A leucine on a surface loop sat at the heart of the binding site, offering both a nonpolar side chain to pack against and a backbone open to hydrogen bonding. It belonged to the target, a BclA C-terminal domain-containing protein from Eubacteriales, and the binder facing it was a helical miniprotein of 89 residues. All structures and binding outcomes described here were computed, and none was measured.

Target sequence: MSIVPVPGPTGATGPTGPIGPTGPTGTAPAPQALYAVAPAAQTPASAGSSLTFPTNQMVLGTEITHTAGSGDFILTQPGSYEVHYTVNAASSDAPTLASVQLNANGTLVPGSLATNSIATSGKPVLLANTTALTIPGTTTLTLVTNTANTTFTNGSILIHKLS

Starting binder sequence: DAHKVLENMLQIFLNYMENNYGKTENEERQEMIEEFKKAFKKFKEDGDYEEVLELMEEFKEKYDEYGDLEEMFKEIKEAFEEFEEEKRR

Folding the sequences together gives this model.
């Protein structure tokens, strides 16, 4: 049986043993998210109109952009995104429906439609949905009404890049 | 009245079709939208809803792969039921 000395801190300028500096800790990619709100009432005159969002409440990163007051949310990079929206809807023409959807470059994001009945004029109902989409390049998201003369309040939209 | 309520709800479904398929160059989808408009005109004139309901169901079956229209159609069908109840009175 032989005992082999372990190389110690002595000797040339080399480090002791195989321990080099710890490599940089891997970091997750910087978060990419945008949360916009529209608390005040808006009443688009026609179906096909985009709802507008005056306030960017939270912006993380630079890959999701939105100019305050616009209806356009720009996803600048390919990838997968989750989108959550909520809005209250009321009408003076009850009984009726309220309906909104997300469009990506003018095309329905599948699964994003929300519909509710308004039974009583002036009494709001909730429209909300959660969806995801994968985009190949720069894409404009919009929240679009299918109903004319519907008053929307307490709107919010959260866009979060997954990958 | 139930006729007017149903008419308003059917107009909202038409808005949905136009928003999502009205700019398409797909002739079959355009033809279905035009057939729906004709059936909707008959309903507005005399309350004959059978063709409208058939076209709604056909559209949903062909194009609503993800079930987006489930709630809208549920509400419209409830309005159809109310319309029928008023007619029987």
């Amino acid at each position: 049986m032989s005992i082999v000395p372990v190389p110690g801190p002595t000797g040339a300028t080399g480090p002791t043993g195989p321990i080099g500096p710890t490599g940089p800790t891997g970091t997750a990619p910087a978060p990419q998210a945008l949360y916009a709100v529209a608390p005040a009432a808006q009443t688009p005159a026609s179906a096909g109109s985009s709802l507008t969002f005056p306030t960017n409440q939270m912006v993380l990163g630079t890959e999701i952009t939105h100019t305050a007051g616009s209806g356009d949310f720009i996803l600048t990079q390919p990838g997968s995104y989750e989108v959550h929206y909520t809005v209250n809807a009321a009408s003076s023409d009850a009984p009726t429906l309220a309906s909104v959807q997300l469009n990506a470059n003018g095309t329905l994001v599948p699964g994003s439609l929300a519909t509710n009945s308004i039974a009583t004029s002036g009494k709001p109902v909730l429209l909300a949905n959660t969806t995801a989409l994968t985009i190949p390049g720069t894409t404009t998201l919009t929240l679009v009404t299918n109903t004319a003369n519907t008053t929307f309040t307490n709107g919010s939209i959260l866009i979060h890049k997954l990958s | 009245d139930a006729h007017k309520v149903l008419e308003n709800m059917l107009q909202i479904f038409l808005n949905y079709m136009e928003n999502n398929y009205g700019k398409t160059e797909n002739e079959e989808r355009q033809e279905m939208i035009e057939e729906f408009k004709k059936a909707f005109k008959k309903f507005k004139e005399d309350g004959d809803y059978e063709e409208v309901l058939e076209l709604m169901e056909e559209f949903k079956e062909k194009y609503d792969e993800y079930g987006d229209l489930e709630e809208m159609f549920k509400e419209i069908k409830e309005a159809f039921e109310e319309f029928e109840e008023e007619k029987r009175r």

In the starting model, binder helix 1 reached from target Pro95 and Leu97 to Gln101 and Asn146, while helix 4 lay against target Leu97, Thr115 and Ser117. A binder loop carrying Tyr66 and Asp68 met the target loop running from Pro110 to the central leucine, Leu113.

## Trial 1: Leu69Val

Binder Leu69, in helix 4, only grazed target Leu113. Shortening it to valine weakened predicted binding, so the starting sequence remained the working design. Val69 made the same faint contact, but binder Tyr16 lost target Leu108, and binder Asp68 lost its packing against target Gly111 and its hydrogen bond to the Leu113 backbone. Leu69 may therefore have helped to position its neighbours.

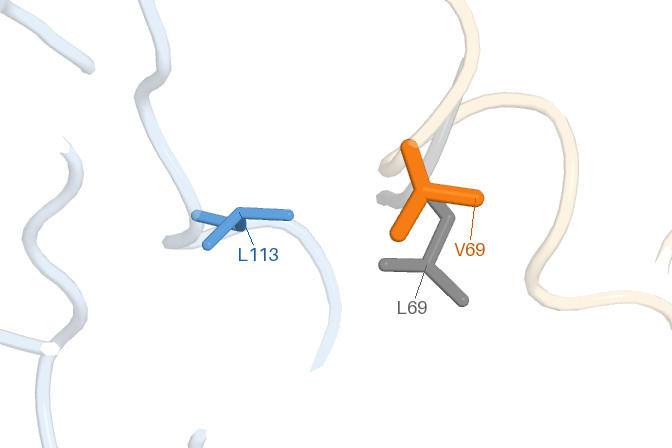
Leu69Val beside target Leu113, with the old side chain in gray, the new one in orange and the target in blue. Dashes in these pictures mark polar contacts in a single prediction; the discussion ignores those that don't recur across predictions.

## Trial 2: Ile12Met and Asn20Asp

Both mutations fell in binder helix 1, where Ile12 rested against target Leu97 and Thr147 and Asn20 hydrogen-bonded to target Gln101. The pair scored far below the working design and was dropped. The binder could no longer be placed reliably on the target, leaving no contacts to interpret and no way to assign the loss to either mutation.

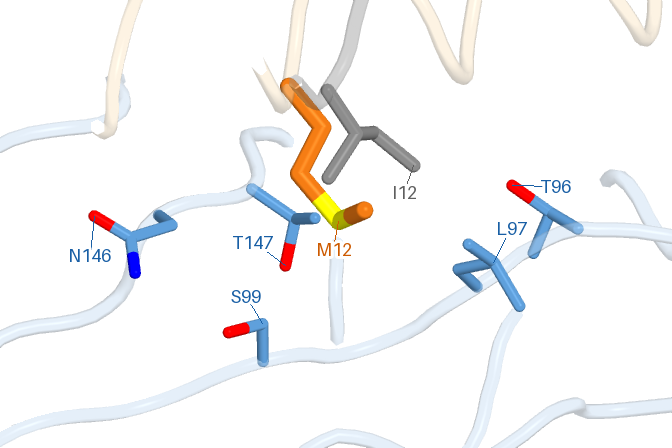
Ile12Met with target Leu97, Asn146 and Thr147.

## Trial 3: Met72Thr

Met72, in binder helix 4, lay against target Thr115 and was replaced by threonine. The predicted effect was strongly negative, and methionine stayed. Thr72 formed a hydrogen bond to Thr115, but binder Tyr16 lost target Leu108 and binder Asp68 lost its bond to the backbone of target Leu113. The new polar contact was apparently a poor substitute for a long, flexible, nonpolar side chain.

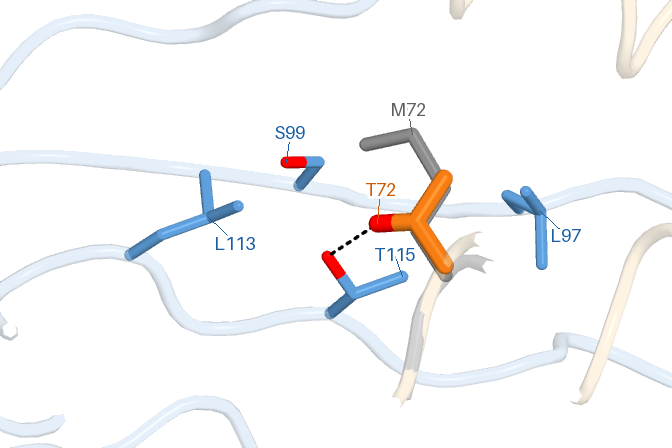
Met72Thr among target Leu97, Ser99, Leu113 and Thr115.

## Trial 4: Asp68Glu and Glu71Trp

Binder Asp68, which hydrogen-bonded to the backbone of target Gly111, Ser112 and Leu113, became glutamate, while binder Glu71, which touched target Thr115, became tryptophan. This variant was far inferior by the score and was discarded.

Trp71 spread across target Thr115, Asn116 and Ser117. Glu68 packed along the target loop but kept only the bond to Gly111, and binder Tyr16 lost target Leu108. The missing backbone bonds plausibly outweighed the added surface, although this trial alone could not separate the mutations.

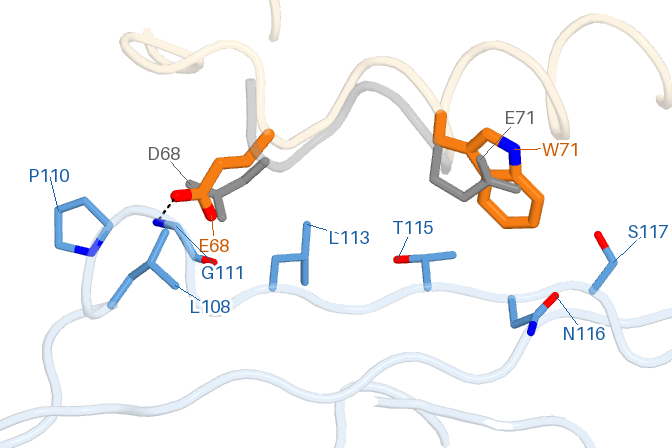
Asp68Glu and Glu71Trp with target Gly111, Leu113, Thr115, Asn116 and Ser117.

## Trial 5: Asn15Asp

In binder helix 1, Asn15 touched target Ala47 and hydrogen-bonded to the backbone of target Asn146. Aspartate, similar in shape but negatively charged, took its place. The mutation was predicted to boost binding and entered the working design.

Asp15 kept the Ala47 contact without the hydrogen bond. Binder Tyr16 also lost target Leu108, and binder Asn19 lost its bond to target Asn146. These losses did not explain the gain, which may have been electrostatic.

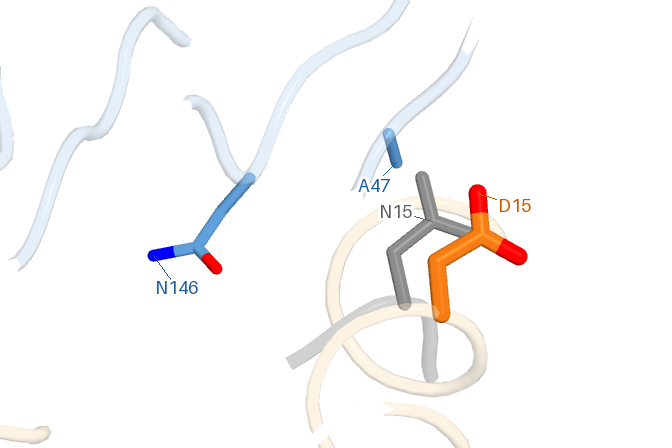
Asn15Asp next to target Ala47 and Asn146.

## Trial 6: Val5Met

Near the start of helix 1, binder Val5 sat against target Pro95. With methionine there, the score was essentially unchanged, and valine was retained. Met5 still met Pro95. New hydrogen bonds ran from binder Asn8 to the backbone of target Asp93 and Pro95, and from binder Asn19 to that of target Ala47, while binder Met9 left target Thr96. Such bonds may bring little net benefit because they replace bonds to water.

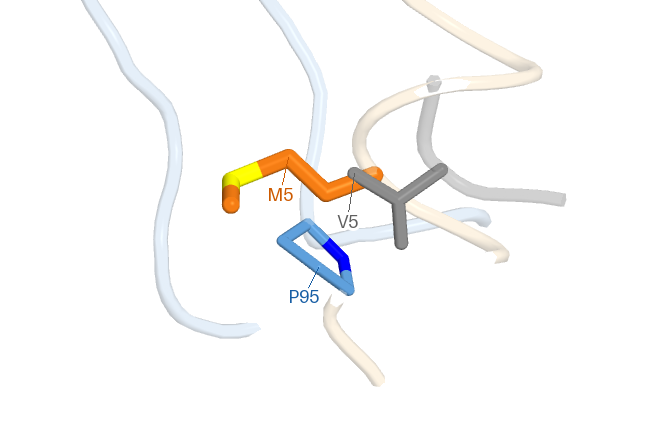
Val5Met beside target Pro95.

## Trial 7: Ile12Ser and Asn20Ser

Serine replaced both binder Ile12, which contacted target Leu97 and Thr147, and binder Asn20, the partner of target Gln101. Predicted binding stayed about level, and neither mutation was adopted.

Ser12 only skimmed the target. Ser20 kept the Gln101 bond and added packing and a backbone-to-backbone hydrogen bond with target Leu108. Binder Tyr16 regained Leu108, and binder Asn19 reached target Asn103 and Val144. Gains around position 20 may have offset the packing lost at position 12.

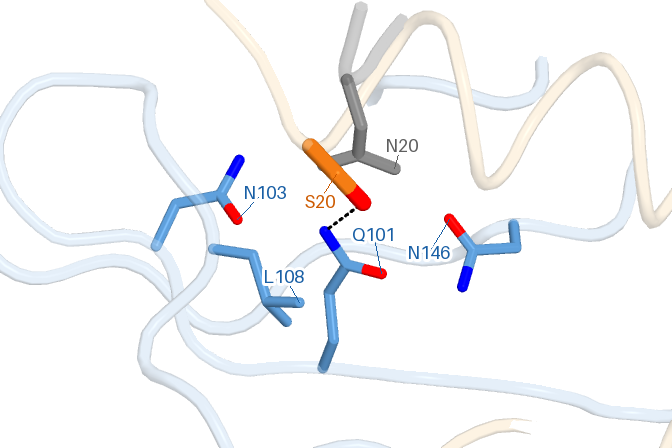
Asn20Ser with target Gln101, Asn103, Leu108 and Asn146.

## Trial 8: Asp15Leu

Binder Asp15, in contact with target Ala47, was changed to the nonpolar leucine. Predicted binding was much weaker, so aspartate remained. No dependable bound arrangement emerged. Since both asparagine and aspartate had been accommodated, the position seemed to prefer a small polar side chain.

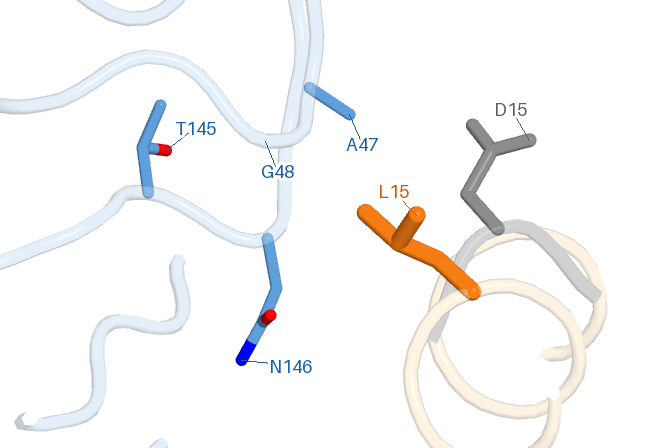
Asp15Leu near target Ala47, Gly48, Thr145 and Asn146.

## Trial 9: Asp68Glu

Asp68Glu was now made alone, lengthening the binder side chain that bonded to the backbone of target Gly111, Ser112 and Leu113. It scored far below the working design and was rejected. Glu68 still lay against Gly111 and Leu113 but hydrogen-bonded only to Gly111. With the charge unchanged, geometry was the likely cause: an extra methylene group could carry the carboxylate out of line with the loop's backbone amides.

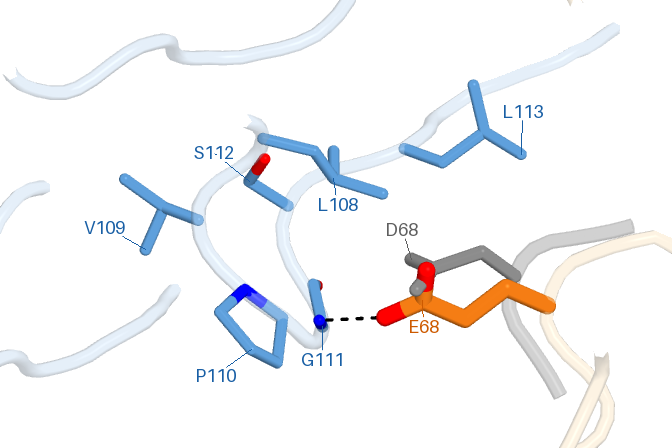
Asp68Glu against the target loop from Leu108 to Leu113.

## Trial 10: Asp68Gly and Met72Asn

Glycine replaced binder Asp68 at the target's Gly111 to Leu113 backbone, and asparagine replaced binder Met72 beside target Thr115. Together they were predicted to diminish binding sharply, and neither was kept. Gly68 merely brushed Leu113, Asn72 contacted Leu113 instead of Thr115, and binder Glu71 also lost Thr115. Removing the carboxylate probably mattered, though the change at position 72 could have contributed too.

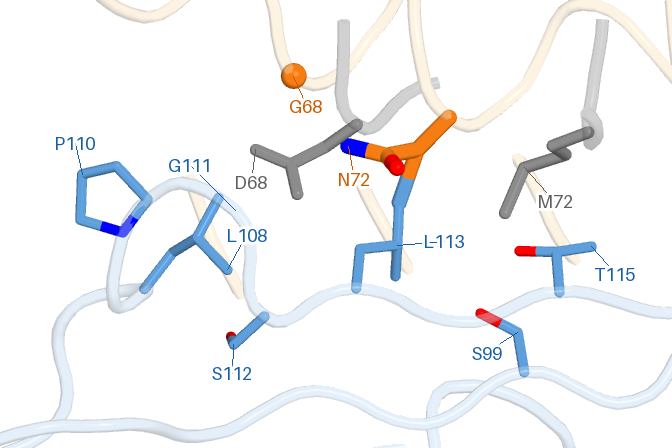
Asp68Gly and Met72Asn with target Gly111, Ser112, Leu113 and Thr115.

## Trial 11: Tyr16Phe and Glu75Ile

Binder Tyr16, resting on target Leu113, became phenylalanine, and binder Glu75, lying over target Leu97 and Ser117, became isoleucine. The variant scored above the working design, and both mutations were carried forward alongside Asn15Asp.

Phe16 held the Leu113 contact, while Ile75 kept Leu97 and Ser117 and added target Asn116. A branched hydrocarbon plausibly suited Leu97 better than a carboxylate, which is costly to strip of water. Neither mutation was tested alone, however, so the credit could not be divided.

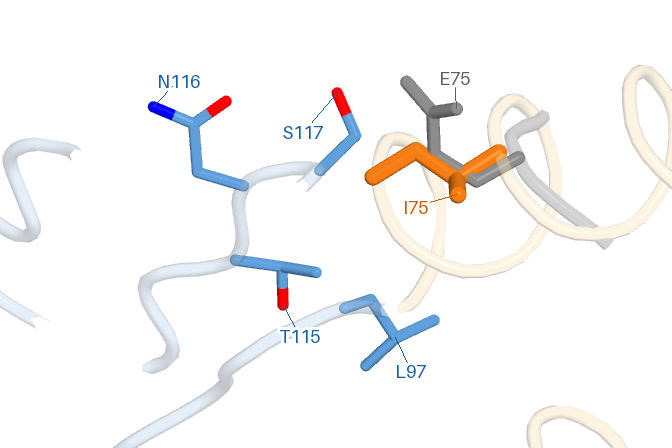
Glu75Ile over target Leu97, Thr115, Asn116 and Ser117.

## Trial 12: Asn19His and Leu69His

Histidine went into two lightly engaged binder positions: Asn19, near target Ala47 and Gly48, and Leu69, near target Leu113. The result was far inferior by the score and was set aside.

His19 packed against Gly48 and His69 against Leu113, and binder Phe16 and Asn20 picked up target Asn146. Meanwhile binder Met9, Phe16 and Asp68 lost their packing with target Leu97, Leu113 and Gly111, respectively. The new contacts seemed to have displaced more useful ones.

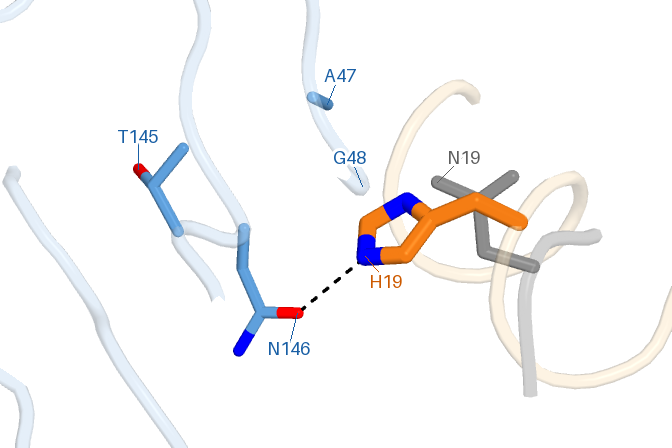
Asn19His with target Ala47, Gly48, Thr145 and Asn146.

## Trial 13: Tyr21Val and Met72Tyr

Binder Tyr21, at the fringe of target Leu108, was changed to valine, and binder Met72, on target Thr115, to tyrosine. The predicted effect was negative, leaving the working design as it was. Val21 had no consistent target contact, whereas Tyr72 covered target Leu97, Ser99 and Thr115, and binder Phe16 gained target Asn146. The contacts offered no clear explanation, though a rigid ring may have fitted less comfortably than methionine, or Tyr21 may have supported the binder's fold.

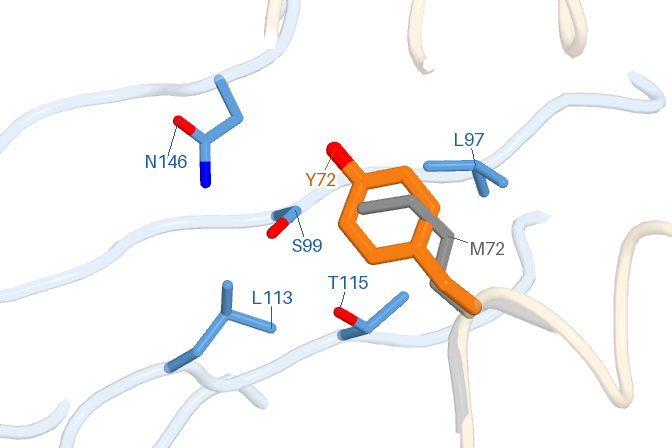
Met72Tyr facing target Leu97, Ser99 and Thr115.

## Trial 14: Phe16Gln

The ring of binder Phe16, which leaned on target Leu113, was exchanged for the amide of glutamine. The predicted effect was roughly neutral, and phenylalanine stayed. Gln16 instead packed against and hydrogen-bonded to target Asn146, while binder Asn20 gained target Leu108 and binder Ile75 gained target Thr115. Position 16 appeared able to use either a nonpolar or a polar partner.

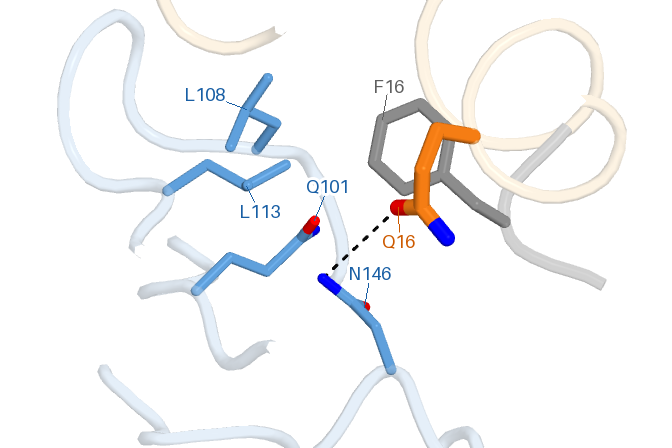
Phe16Gln among target Gln101, Leu108, Leu113 and Asn146.

## Trial 15: Met9Asp and Met72Pro

Binder Met9, covering target Thr96 and Leu97, became aspartate, and binder Met72, against target Thr115, became proline. Predicted binding was weaker, so both methionines were retained. Asp9 held Leu97 but lost Thr96, and Pro72 still met Thr115. Binder Asn20 and Ile75 gained target Leu108 and Thr115, respectively. A charge beside Leu97 or a proline straining helix 4 could each have accounted for the decline.

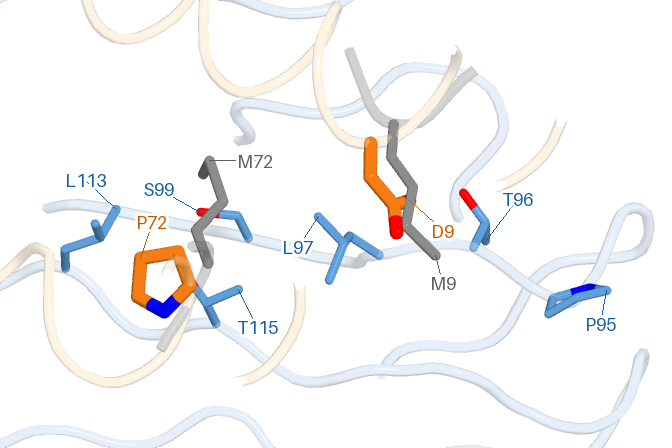
Met9Asp and Met72Pro with target Thr96, Leu97 and Thr115.

## Trial 16: Leu69Ile and Ile76Val

These conservative mutations lay in binder helix 4, where Leu69 and Ile76 made only glancing contact with target Leu113 and Leu97, respectively. The pair scored below the working design and was not kept. The new side chains touched the target just as lightly, but binder Asp68 lost its bonds to the backbone of target Ser112 and Leu113. As with Leu69Val, a beta-branched neighbour may have shifted the aspartate, although a role for Ile76Val could not be excluded.

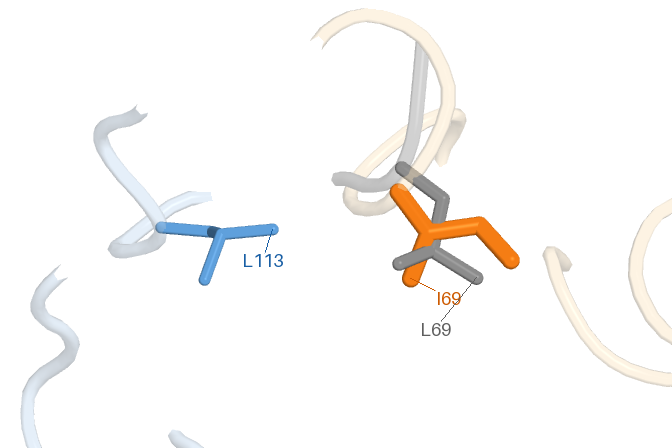
Leu69Ile beside target Leu113.

## Trial 17: Asn20Leu and Ile75Asn

Leucine replaced binder Asn20, which hydrogen-bonded to target Gln101, and asparagine replaced binder Ile75, which spanned target Leu97, Asn116 and Ser117. The combination was predicted to diminish binding greatly and was discarded.

Leu20 touched target Leu108 but could not bond to Gln101, and Asn75 retained only Leu97. Binder Asp68 lost its bonds to target Ser112 and Leu113, although binder Asp15 recovered a contact with target Ala47. Either reversal of polarity may have mismatched the local surface.

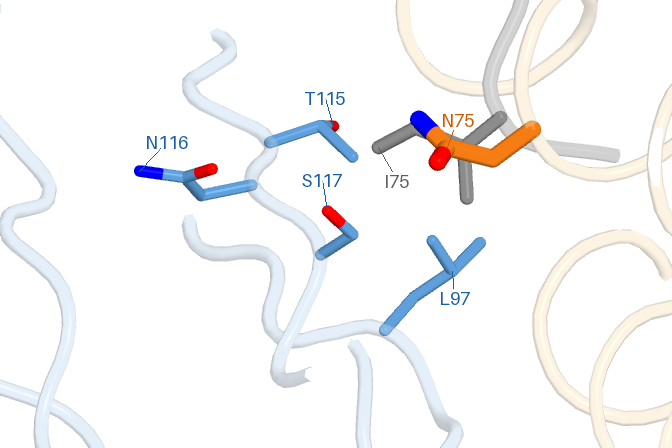
Ile75Asn over target Leu97, Thr115, Asn116 and Ser117.

## The resulting design

The best design carried Asn15Asp, Tyr16Phe and Glu75Ile. It scored far above the starting binder, and its interface was predicted with confidence.

Final binder sequence: DAHKVLENMLQIFLDFMENNYGKTENEERQEMIEEFKKAFKKFKEDGDYEEVLELMEEFKEKYDEYGDLEEMFKIIKEAFEEFEEEKRR

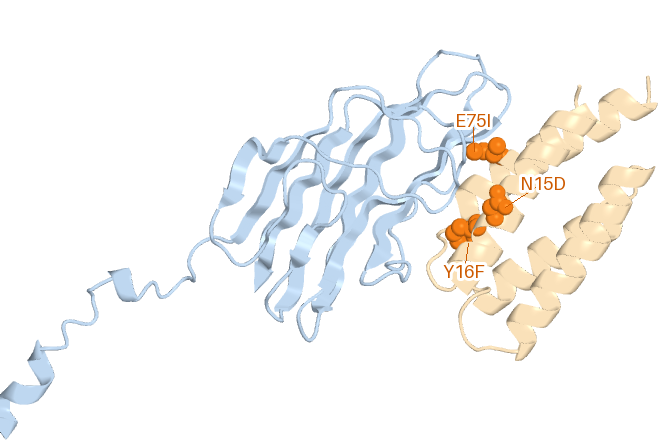
The final complex, with the target in pale blue, the binder in pale orange and the side chains from Asn15Asp, Tyr16Phe and Glu75Ile as orange spheres.

## What the predictions favored

The clearest preference was for aspartate at binder position 68, bonded to the backbone of target Gly111, Ser112 and Leu113. Even glutamate was a poor substitute. Nearby, the predictions favored leucine at binder position 69, probably as support, and flexible methionine at 72 against target Thr115. Every variant altering one of these positions scored lower.

Around target Leu97, the best model used the nonpolar binder residues Met9, Ile12 and Ile75, although Ile12Ser was tolerated alongside Asn20Ser. Further along helix 1, small polar side chains were favored: aspartate at 15, and asparagine or serine at 20 to bond with target Gln101. Binder position 16 accepted an aromatic ring on target Leu113 or glutamine on target Asn146, and position 5 accepted valine or methionine on target Pro95.

The predictions argued against leucine at binder position 15 and, with the uncertainty of paired mutations, against aspartate at 9, aspartate or leucine at 20, and asparagine at 75. Bulky additions at 19, 71 or 72 enlarged the local contact but appeared only in lower-scoring variants. Overall, the models favored matching the polarity of each target patch while leaving binder Asp68 undisturbed.